# Fitting a nanobody to a recombinase catalytic domain

A surface that mixes exposed hydrocarbon with charged groups poses a double problem. A binder must cover the greasy parts closely while giving any polar group it buries a partner to replace water. The site considered here, formed mostly by helices and loops, is of that kind. It belongs to a resolvase/invertase-type recombinase catalytic domain-containing protein from Kitasatospora indigofera.

Target sequence, possibly a single domain of the protein: MLQEPPHLPVGRVSVALYVVTNDPTLAEALAEHCRRYAEAREWDVAVCAEDQLPEQPLDQRTGWNSVTAALSGGSASGIVTWTRSMVAATGDSWDQLAALVADRGAFLAAAALDTPDGRTHLAQ

Starting binder, a nanobody (VHH) of 116 residues: QVQLQESGGGLVQAGGSLRLSCVASGRISDNDLMVWFRQAPGKERKFVAAIFRGIPSYAESVKGRFTISRDNAKNTVHLQMNSLKPEDTAVYYCHSVDFDVDEQYWGKGTQVTVSS

Folding the sequences together gives this model.
Amino acid sequence: MLQEPPHLPVGRVSVALYVVTNDPTLAEALAEHCRRYAEAREWDVAVCAEDQLPEQPLDQRTGWNSVTAALSGGSASGIVTWTRSMVAATGDSWDQLAALVADRGAFLAAAALDTPDGRTHLAQ
Amino acid sequence: QVQLQESGGGLVQAGGSLRLSCVASGRISDNDLMVWFRQAPGKERKFVAAIFRGIPSYAESVKGRFTISRDNAKNTVHLQMNSLKPEDTAVYYCHSVDFDVDEQYWGKGTQVTVSS
């Protein structure tokens, strides 16, 4: 058996799902989309958290606190959000956040820009 | 396979209005999430508005000024943009998520420019 960190099985990644919207029905749909994104990559889902205001600074977001707690506690080694703009105002701030997450041994992904199985269909 | 085509962008004075349209080539239903995003130069694509099962959602920065609506008979989604500000200047993209087959599609975008 692989001697991974004590909280994770051999060969499987565990992620936190994170979405931002003020509509509970949309939040549920977006979380399901992020879950399918993770499942297509054979990632387990350790926590699903949400916040309502993408303009709110990350350090003031209760749901984001739950995500960072999962990273610190070792129950998740990745974060899946729907769009980059849910956590970052610019490409530079996304890159900076991704680097901070990587310093913790984790990764950051945005499901709206990536496909679960490479089945993205670009409209013409 | 769905193809999305945006239209209705252009140049407008601050305080003015524009109406964007997004026509889908295939049938869309209320179980499809339809979204408008926008992207200003040097920034990430940002959520603007969505409609899902007839219920609209808005980014805080556009609430009260923008209205999303859907016409399923015409496979079209609209974004009515009122009280436009220079900070609304961006390329606006239509995006769809088909939850039944777990597929998503993007339009090519339409430019909106709001001058002072």

Numbering runs sequentially along each chain and follows no antibody scheme. All structures and binding effects described here were computed, and none was measured. At each step, a script applied one or more mutations to the working design, the best one found up to that point.

## CDR3 and CDR1 against the target's helix

Step 1 made F99→H in CDR3, the binder's third variable loop. F99 rested against target A29 and H33, and its backbone hydrogen-bonded to target R36. For binding to the target, the mutation was predicted to be harmful. No reliable pose emerged, although a smaller, more polar ring would plausibly cover this helical surface less well.

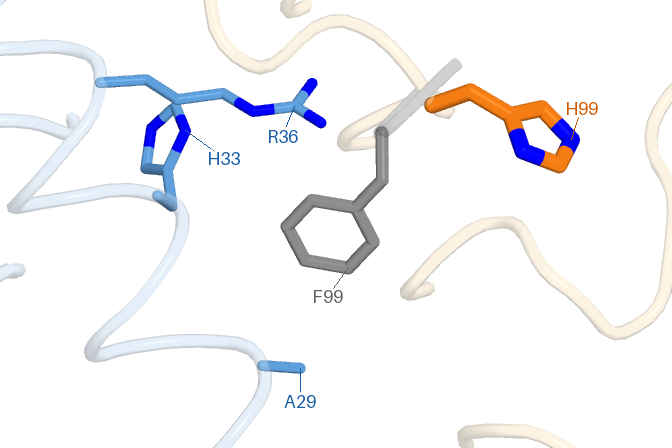
F99→H laid onto the earlier pose, with the old side chain in gray, the new one in orange, and target A29, H33 and R36 in blue. These views use one predicted model apiece and draw its polar contacts as dashes; only those that persist from model to model count as bonds in the text.

Step 2 replaced the same ring over target A29 and H33 with a flexible amide, F99→Q. With this mutation, the complex was expected to be less stable. The binder could not be placed with confidence. Glutamine retains the backbone groups, so the likelier loss was the phenyl ring's packing.

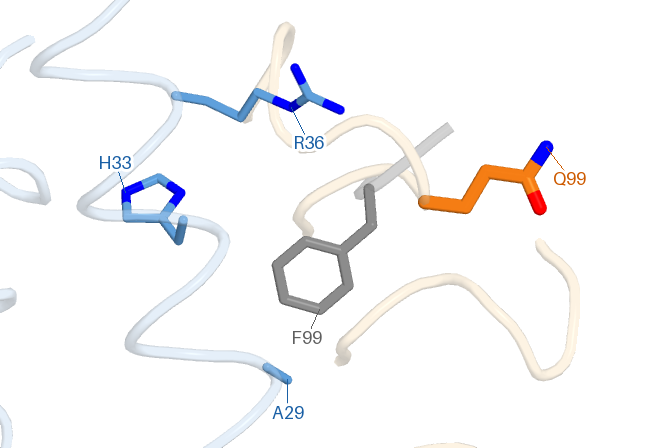
F99→Q beside target A29, H33 and R36.

Step 3 made L33→Q in CDR1, where the binder's leucine lay against target L26 and W82. Introducing glutamine sharply lowered the predicted affinity and left the pose uncertain. The two side chains are similar in size, which suggested that the cost came from putting a polar group among hydrophobic neighbors.

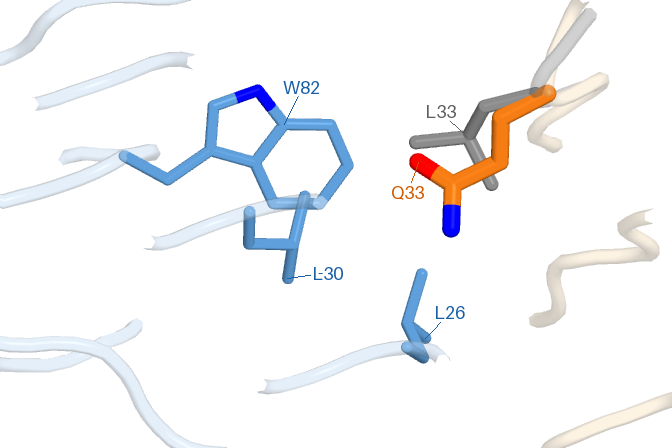
L33→Q overlaid on the earlier pose, with target L26, L30 and W82.

Step 4, F99→Y, added only a hydroxyl to the ring that met target A29 and H33. Predicted affinity was compromised. There was no dependable geometry to inspect, but histidine, glutamine and tyrosine had all fallen short, implying that this position preferred a wholly nonpolar side chain and that aromaticity was not enough.

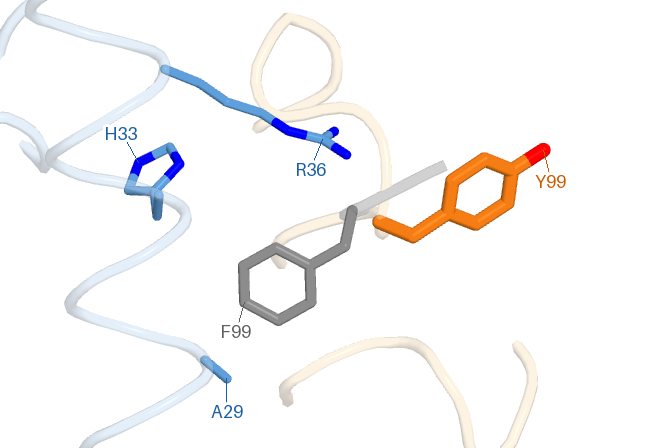
F99→Y overlaid on the earlier pose, with target A29, H33 and R36.

## Around the hydrophobic patch

Step 5 combined A50→G and F52→L in CDR2 with F99→Q. A50 had no consistent partner, F52 covered target T25 and A29, and F99 lay farther along the same helix. The set was computed to harm binding and gave no trustworthy pose. F99→Q had already been unfavorable alone, so little could be learned about its companions.

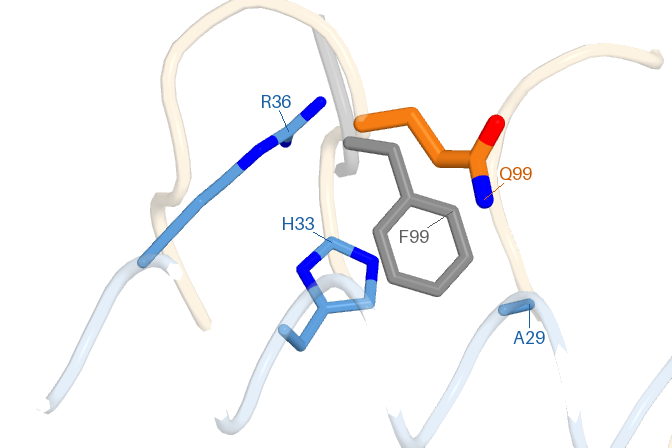
F99→Q from the combined variant, near target A29, H33 and R36.

Step 6 made F52→Q, F99→M and Q104→T. Besides replacing both rings on the helix, it shortened a glutamine that hydrogen-bonded to the backbone of target A111 and touched A112. The complex was predicted to be less stable, and its arrangement was unresolved. Lost aromatic packing was a possible cause, but no single mutation could be blamed.

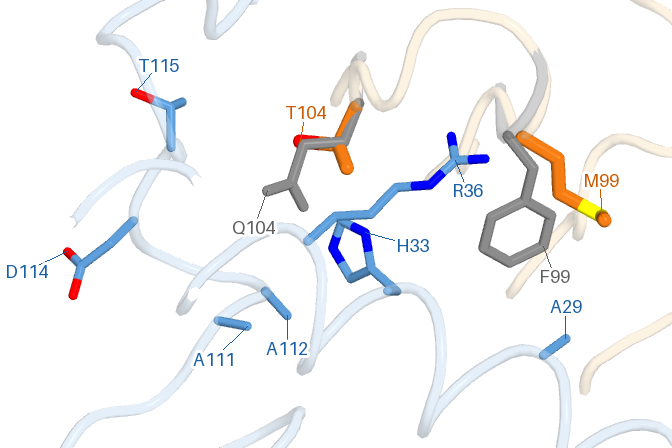
F99→M and Q104→T laid onto the earlier pose, near target A29, H33, R36, A111 and A112.

Step 7 made V35→Y, enlarging a binder residue that sat against target W82. This greatly lowered the modelled affinity. No convincing pose was found, and the simplest inference was that a space suited to valine could not hold a tyrosine ring. The starting sequence remained the working design.

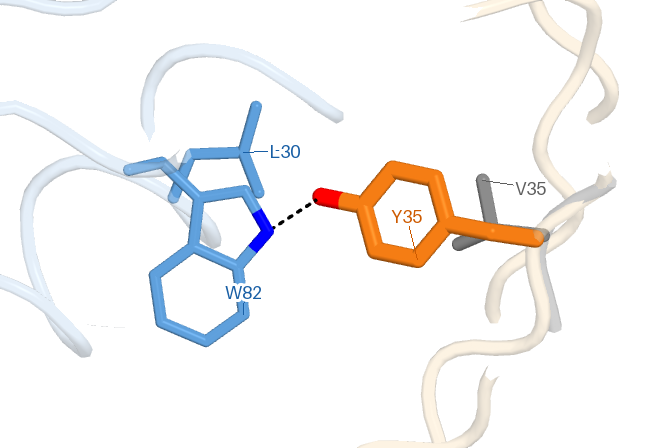
V35→Y beside target L30 and W82.

## The loops on either side

Step 8 made Y105→W at a CDR3 position with no persistent target contact. Predicted affinity improved, and W105 entered the working design. The tryptophan only grazed target R119, T120 and H121. Its larger ring may have reached toward this loop, though such light contacts did not fully explain the gain.

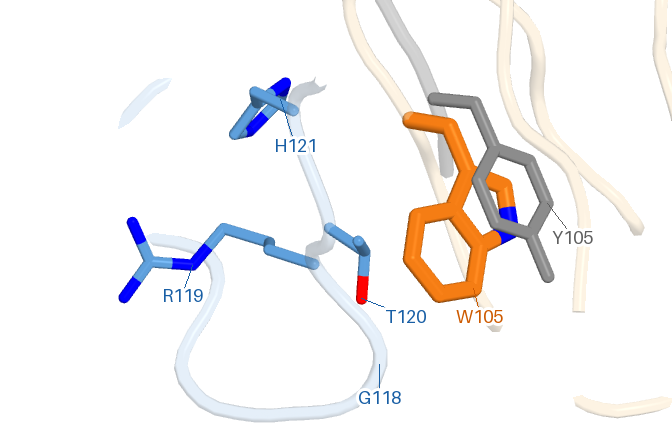
Y105→W alongside target G118, R119, T120 and H121.

Step 9 made I55→H in CDR2, where isoleucine merely brushed target D23. The mutation was predicted to be strongly beneficial for binding and was carried forward. H55 hydrogen-bonded to D23 and lay against both D23 and T25, apparently giving the carboxylate a partner that hydrocarbon could not supply.

Elsewhere, binder D102 gained a salt bridge to target R119, binder E103 a hydrogen bond to target H121, and binder Q104 a backbone pairing with R119. Part of the benefit may therefore have come from better seating of CDR3.

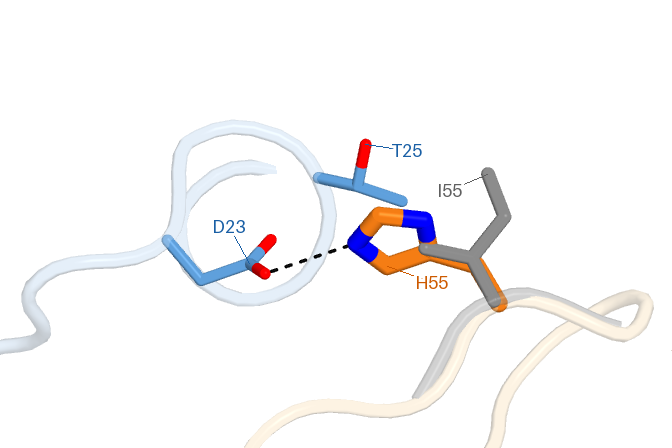
I55→H near target D23 and T25, with the old binder laid onto the new pose.

Step 10 made S57→Y. The binder's serine hydrogen-bonded to target D23 and touched both D23 and L26. With tyrosine there, the complex was expected to be much less stable. The ring lay on target D23, T25 and L26, but the serine's hydrogen bond was gone, and binder H55 lost its hold on D23 and T25. In this setting, tyrosine seemed to displace a useful neighbor.

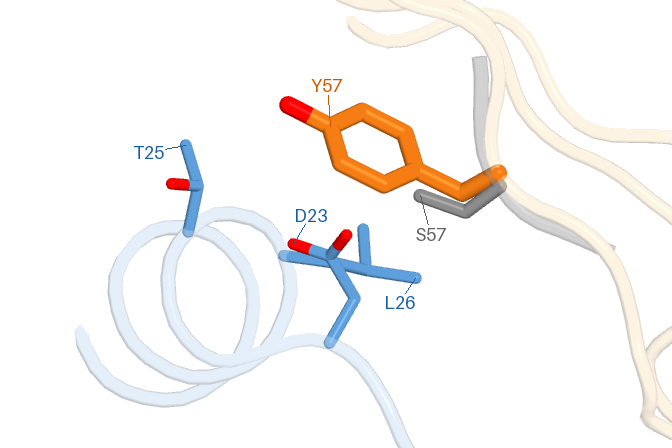
S57→Y among target D23, T25 and L26.

## Across the CDR2 and CDR3 contacts

Step 11 combined M34→L, S57→Y and Q104→E. Binder M34 had no regular target contact, and S57 engaged target D23 and L26. Q104 by now hydrogen-bonded to target T120 and the A111 backbone, touched A112 and T120, and paired its backbone with those of R119 and H121. Together the mutations greatly lowered the predicted affinity.

The binder shifted, leaving Y57 bonded to the target V20 backbone and E104 to target H33, while L34 still lacked a partner. The backbone pairing at position 104 disappeared, and binder F37 left target W82 and T83 for A112. These losses probably outweighed the new contacts.

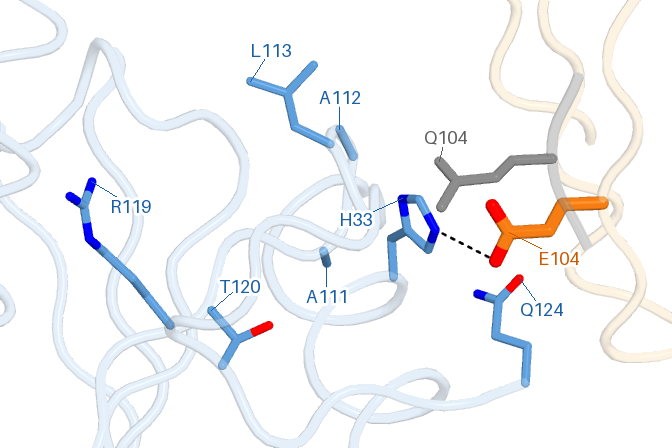
Q104→E from the combined variant, with target residues including H33, A111, A112, R119 and T120.

Step 12 made L33→A, H55→E and Q104→L. Binder L33 now only skimmed target L26 and L30, H55 bonded to target D23, and Q104 held its polar network around target T120. Predicted affinity was severely compromised, with no reliable pose. An acid beside D23 and the loss of the glutamine amide were both plausible liabilities, but their effects could not be separated.

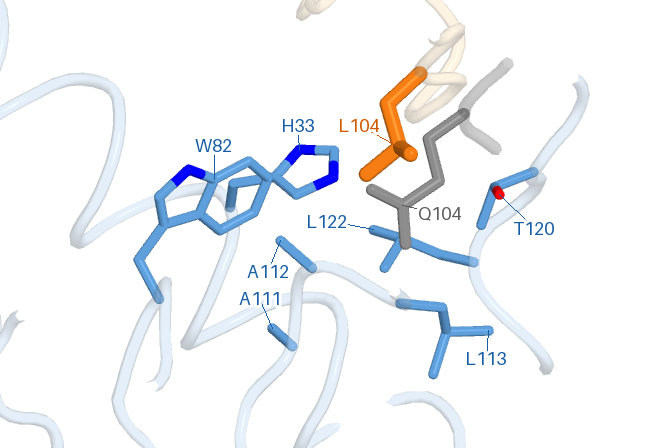
Q104→L near target H33, W82, A111, A112, L113, T120 and L122.

Step 13 combined A50→P, S57→Y and the reversion W105→Y. A50 lightly touched target L26, S57 bonded to target D23, and W105 leaned on target H121. For predicted binding the set was roughly inconsequential, and the working design was retained.

In a shifted pose, P50 met target L26 and W82, while Y57 lay along target V20, T21, N22 and L26, away from D23. Binder D102 exchanged its salt bridge with target R119 for one with R36. Tyrosine at 57 was thus tolerable in some company, perhaps because proline helped seat it differently.

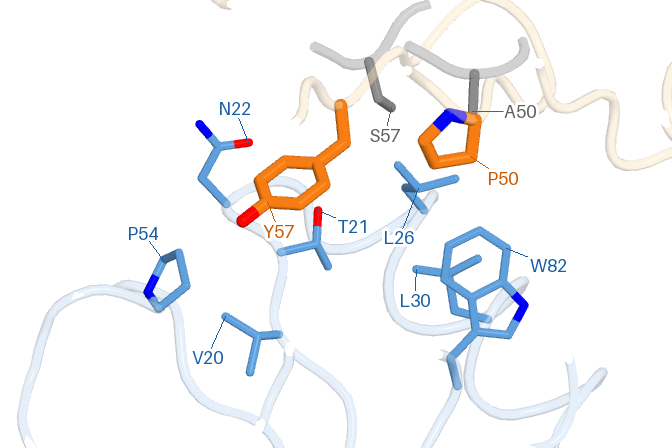
S57→Y and A50→P with target residues including V20, T21, N22, L26 and W82.

Step 14 made V35→I, F52→L and S57→M. V35 touched target W82, F52 touched target A29, and S57 engaged target D23 and L26. The resulting complex was predicted to be far less stable and could not be posed confidently. Crowding at W82, reduced helix coverage or the lost hydroxyl could each have contributed.

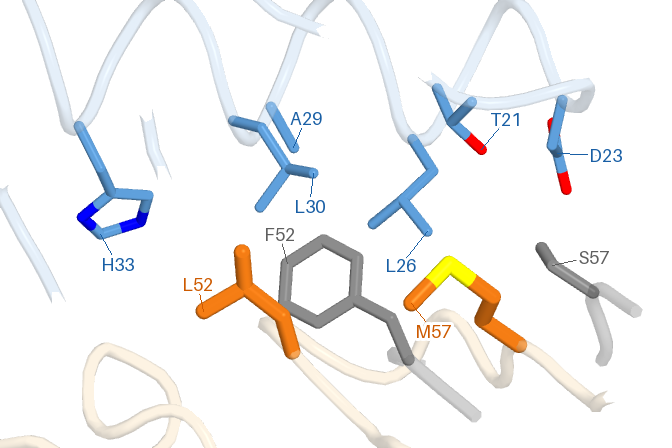
S57→M and F52→L near target T21, D23, L26, A29, L30 and H33.

Step 15 made Q104→E alone, altering the residue that hydrogen-bonded to target T120 and the A111 backbone. Introducing the charge lowered the computed affinity steeply and left the pose in doubt. Glutamate's side chain cannot donate a hydrogen bond as glutamine's can, so it probably suited the existing arrangement poorly.

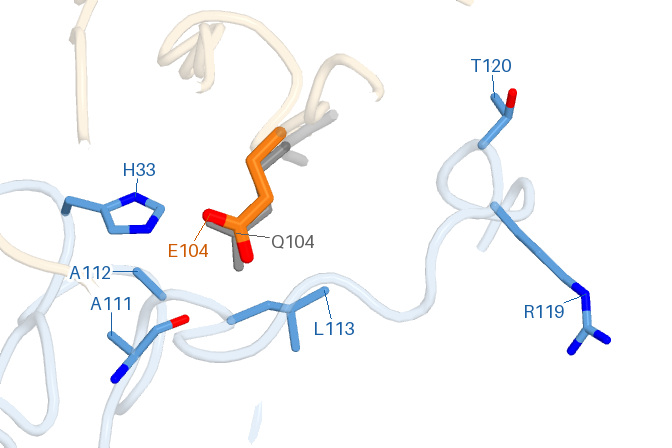
Q104→E as a single mutation, with target H33, A111, A112, L113, R119 and T120.

Step 16 brought together A50→P, S57→Y and Q104→E. The old residues respectively grazed target L26, bonded to target D23, and linked target A111 with the R119 to H121 stretch. Predicted affinity improved, and all three mutations joined the working design.

The binder shifted so that P50 nestled against target L26, L30 and W82, with Y57 along V20, T21, N22 and L26. E104 kept the backbone pairing with target R119 and H121, hydrogen-bonded to target H33 and formed a salt bridge with R119. Two mutations that were each very unfavorable alone thus belonged to a favorable set. Proline may have enabled a pose that accommodated both, as steps 11 and 13 also suggested, but it was never tested by itself.

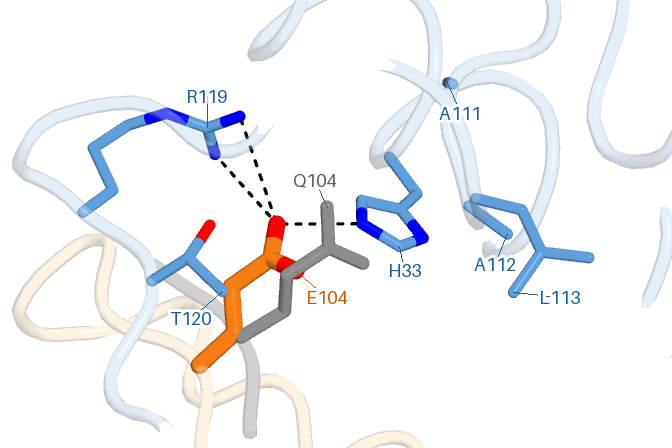
Q104→E in the variant containing P50 and Y57, with target H33, A111, A112, L113, R119 and T120.

## Along the helix face

Step 17 made H95→E at the base of CDR3, where the binder's histidine lightly touched target H33. The mutation was predicted to be very harmful to binding. E95 only brushed target L113 and T120, while binder D102 lost its salt bridge to target R119 and binder R45 lost contact with L113. Another acid in a loop already rich in them may have unsettled the charge pairing.

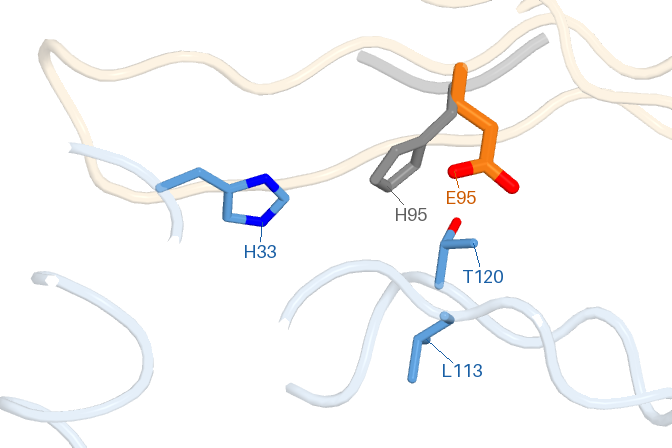
H95→E near target H33, L113 and T120.

Step 18 made F52→R, replacing the ring that covered target T25 and A29. With arginine, the complex was expected to be less stable. R52 retained only the A29 contact, and binder E104 lost its salt bridge to target R119. A flexible, charged chain was probably a poorer cover for this patch than a flat ring.

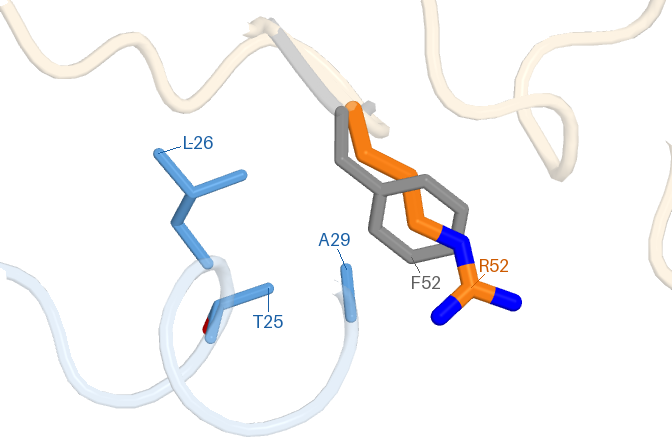
F52→R beside target T25, L26 and A29.

## The interface as a whole

The best design overall came from step 16. It carried A50→P, I55→H, S57→Y, Q104→E and Y105→W, had a confidently modelled interface, and was predicted to bind far better than the start.

Final sequence: QVQLQESGGGLVQAGGSLRLSCVASGRISDNDLMVWFRQAPGKERKFVAPIFRGHPYYAESVKGRFTISRDNAKNTVHLQMNSLKPEDTAVYYCHSVDFDVDEEWWGKGTQVTVSS

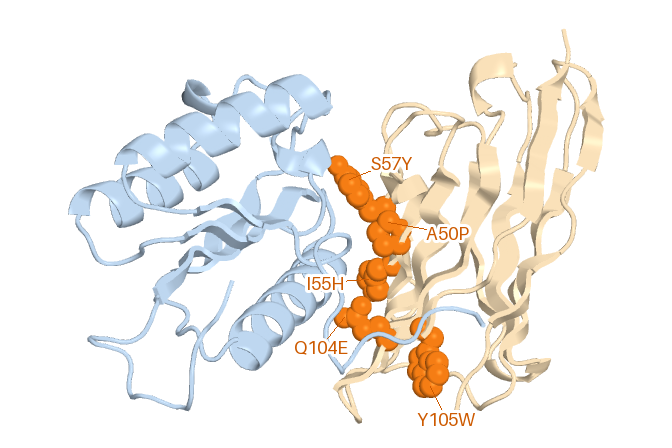
The final complex, with the target in pale blue, the binder in pale orange, and side chains that differ from the start as orange spheres.

The predictions favored a closely fitted nonpolar center, with binder L33, V35 and P50 over target L26, L30 and W82, and phenylalanines at binder positions 52 and 99 along the helix from T25 to R36. On one flank they favored a hydrogen-bonding histidine at 55 for target D23. On the other they favored tryptophan at 105 and a CDR3 that paired its backbone with target R119 and H121 while offering acidic side chains to R36 and R119.

Y57 and E104 were favored only as a set with P50, and neither should be borrowed alone. The predictions argued against polar replacements at binder positions 33 and 99, a bulky ring at 35, arginine at 52 and glutamate at 95.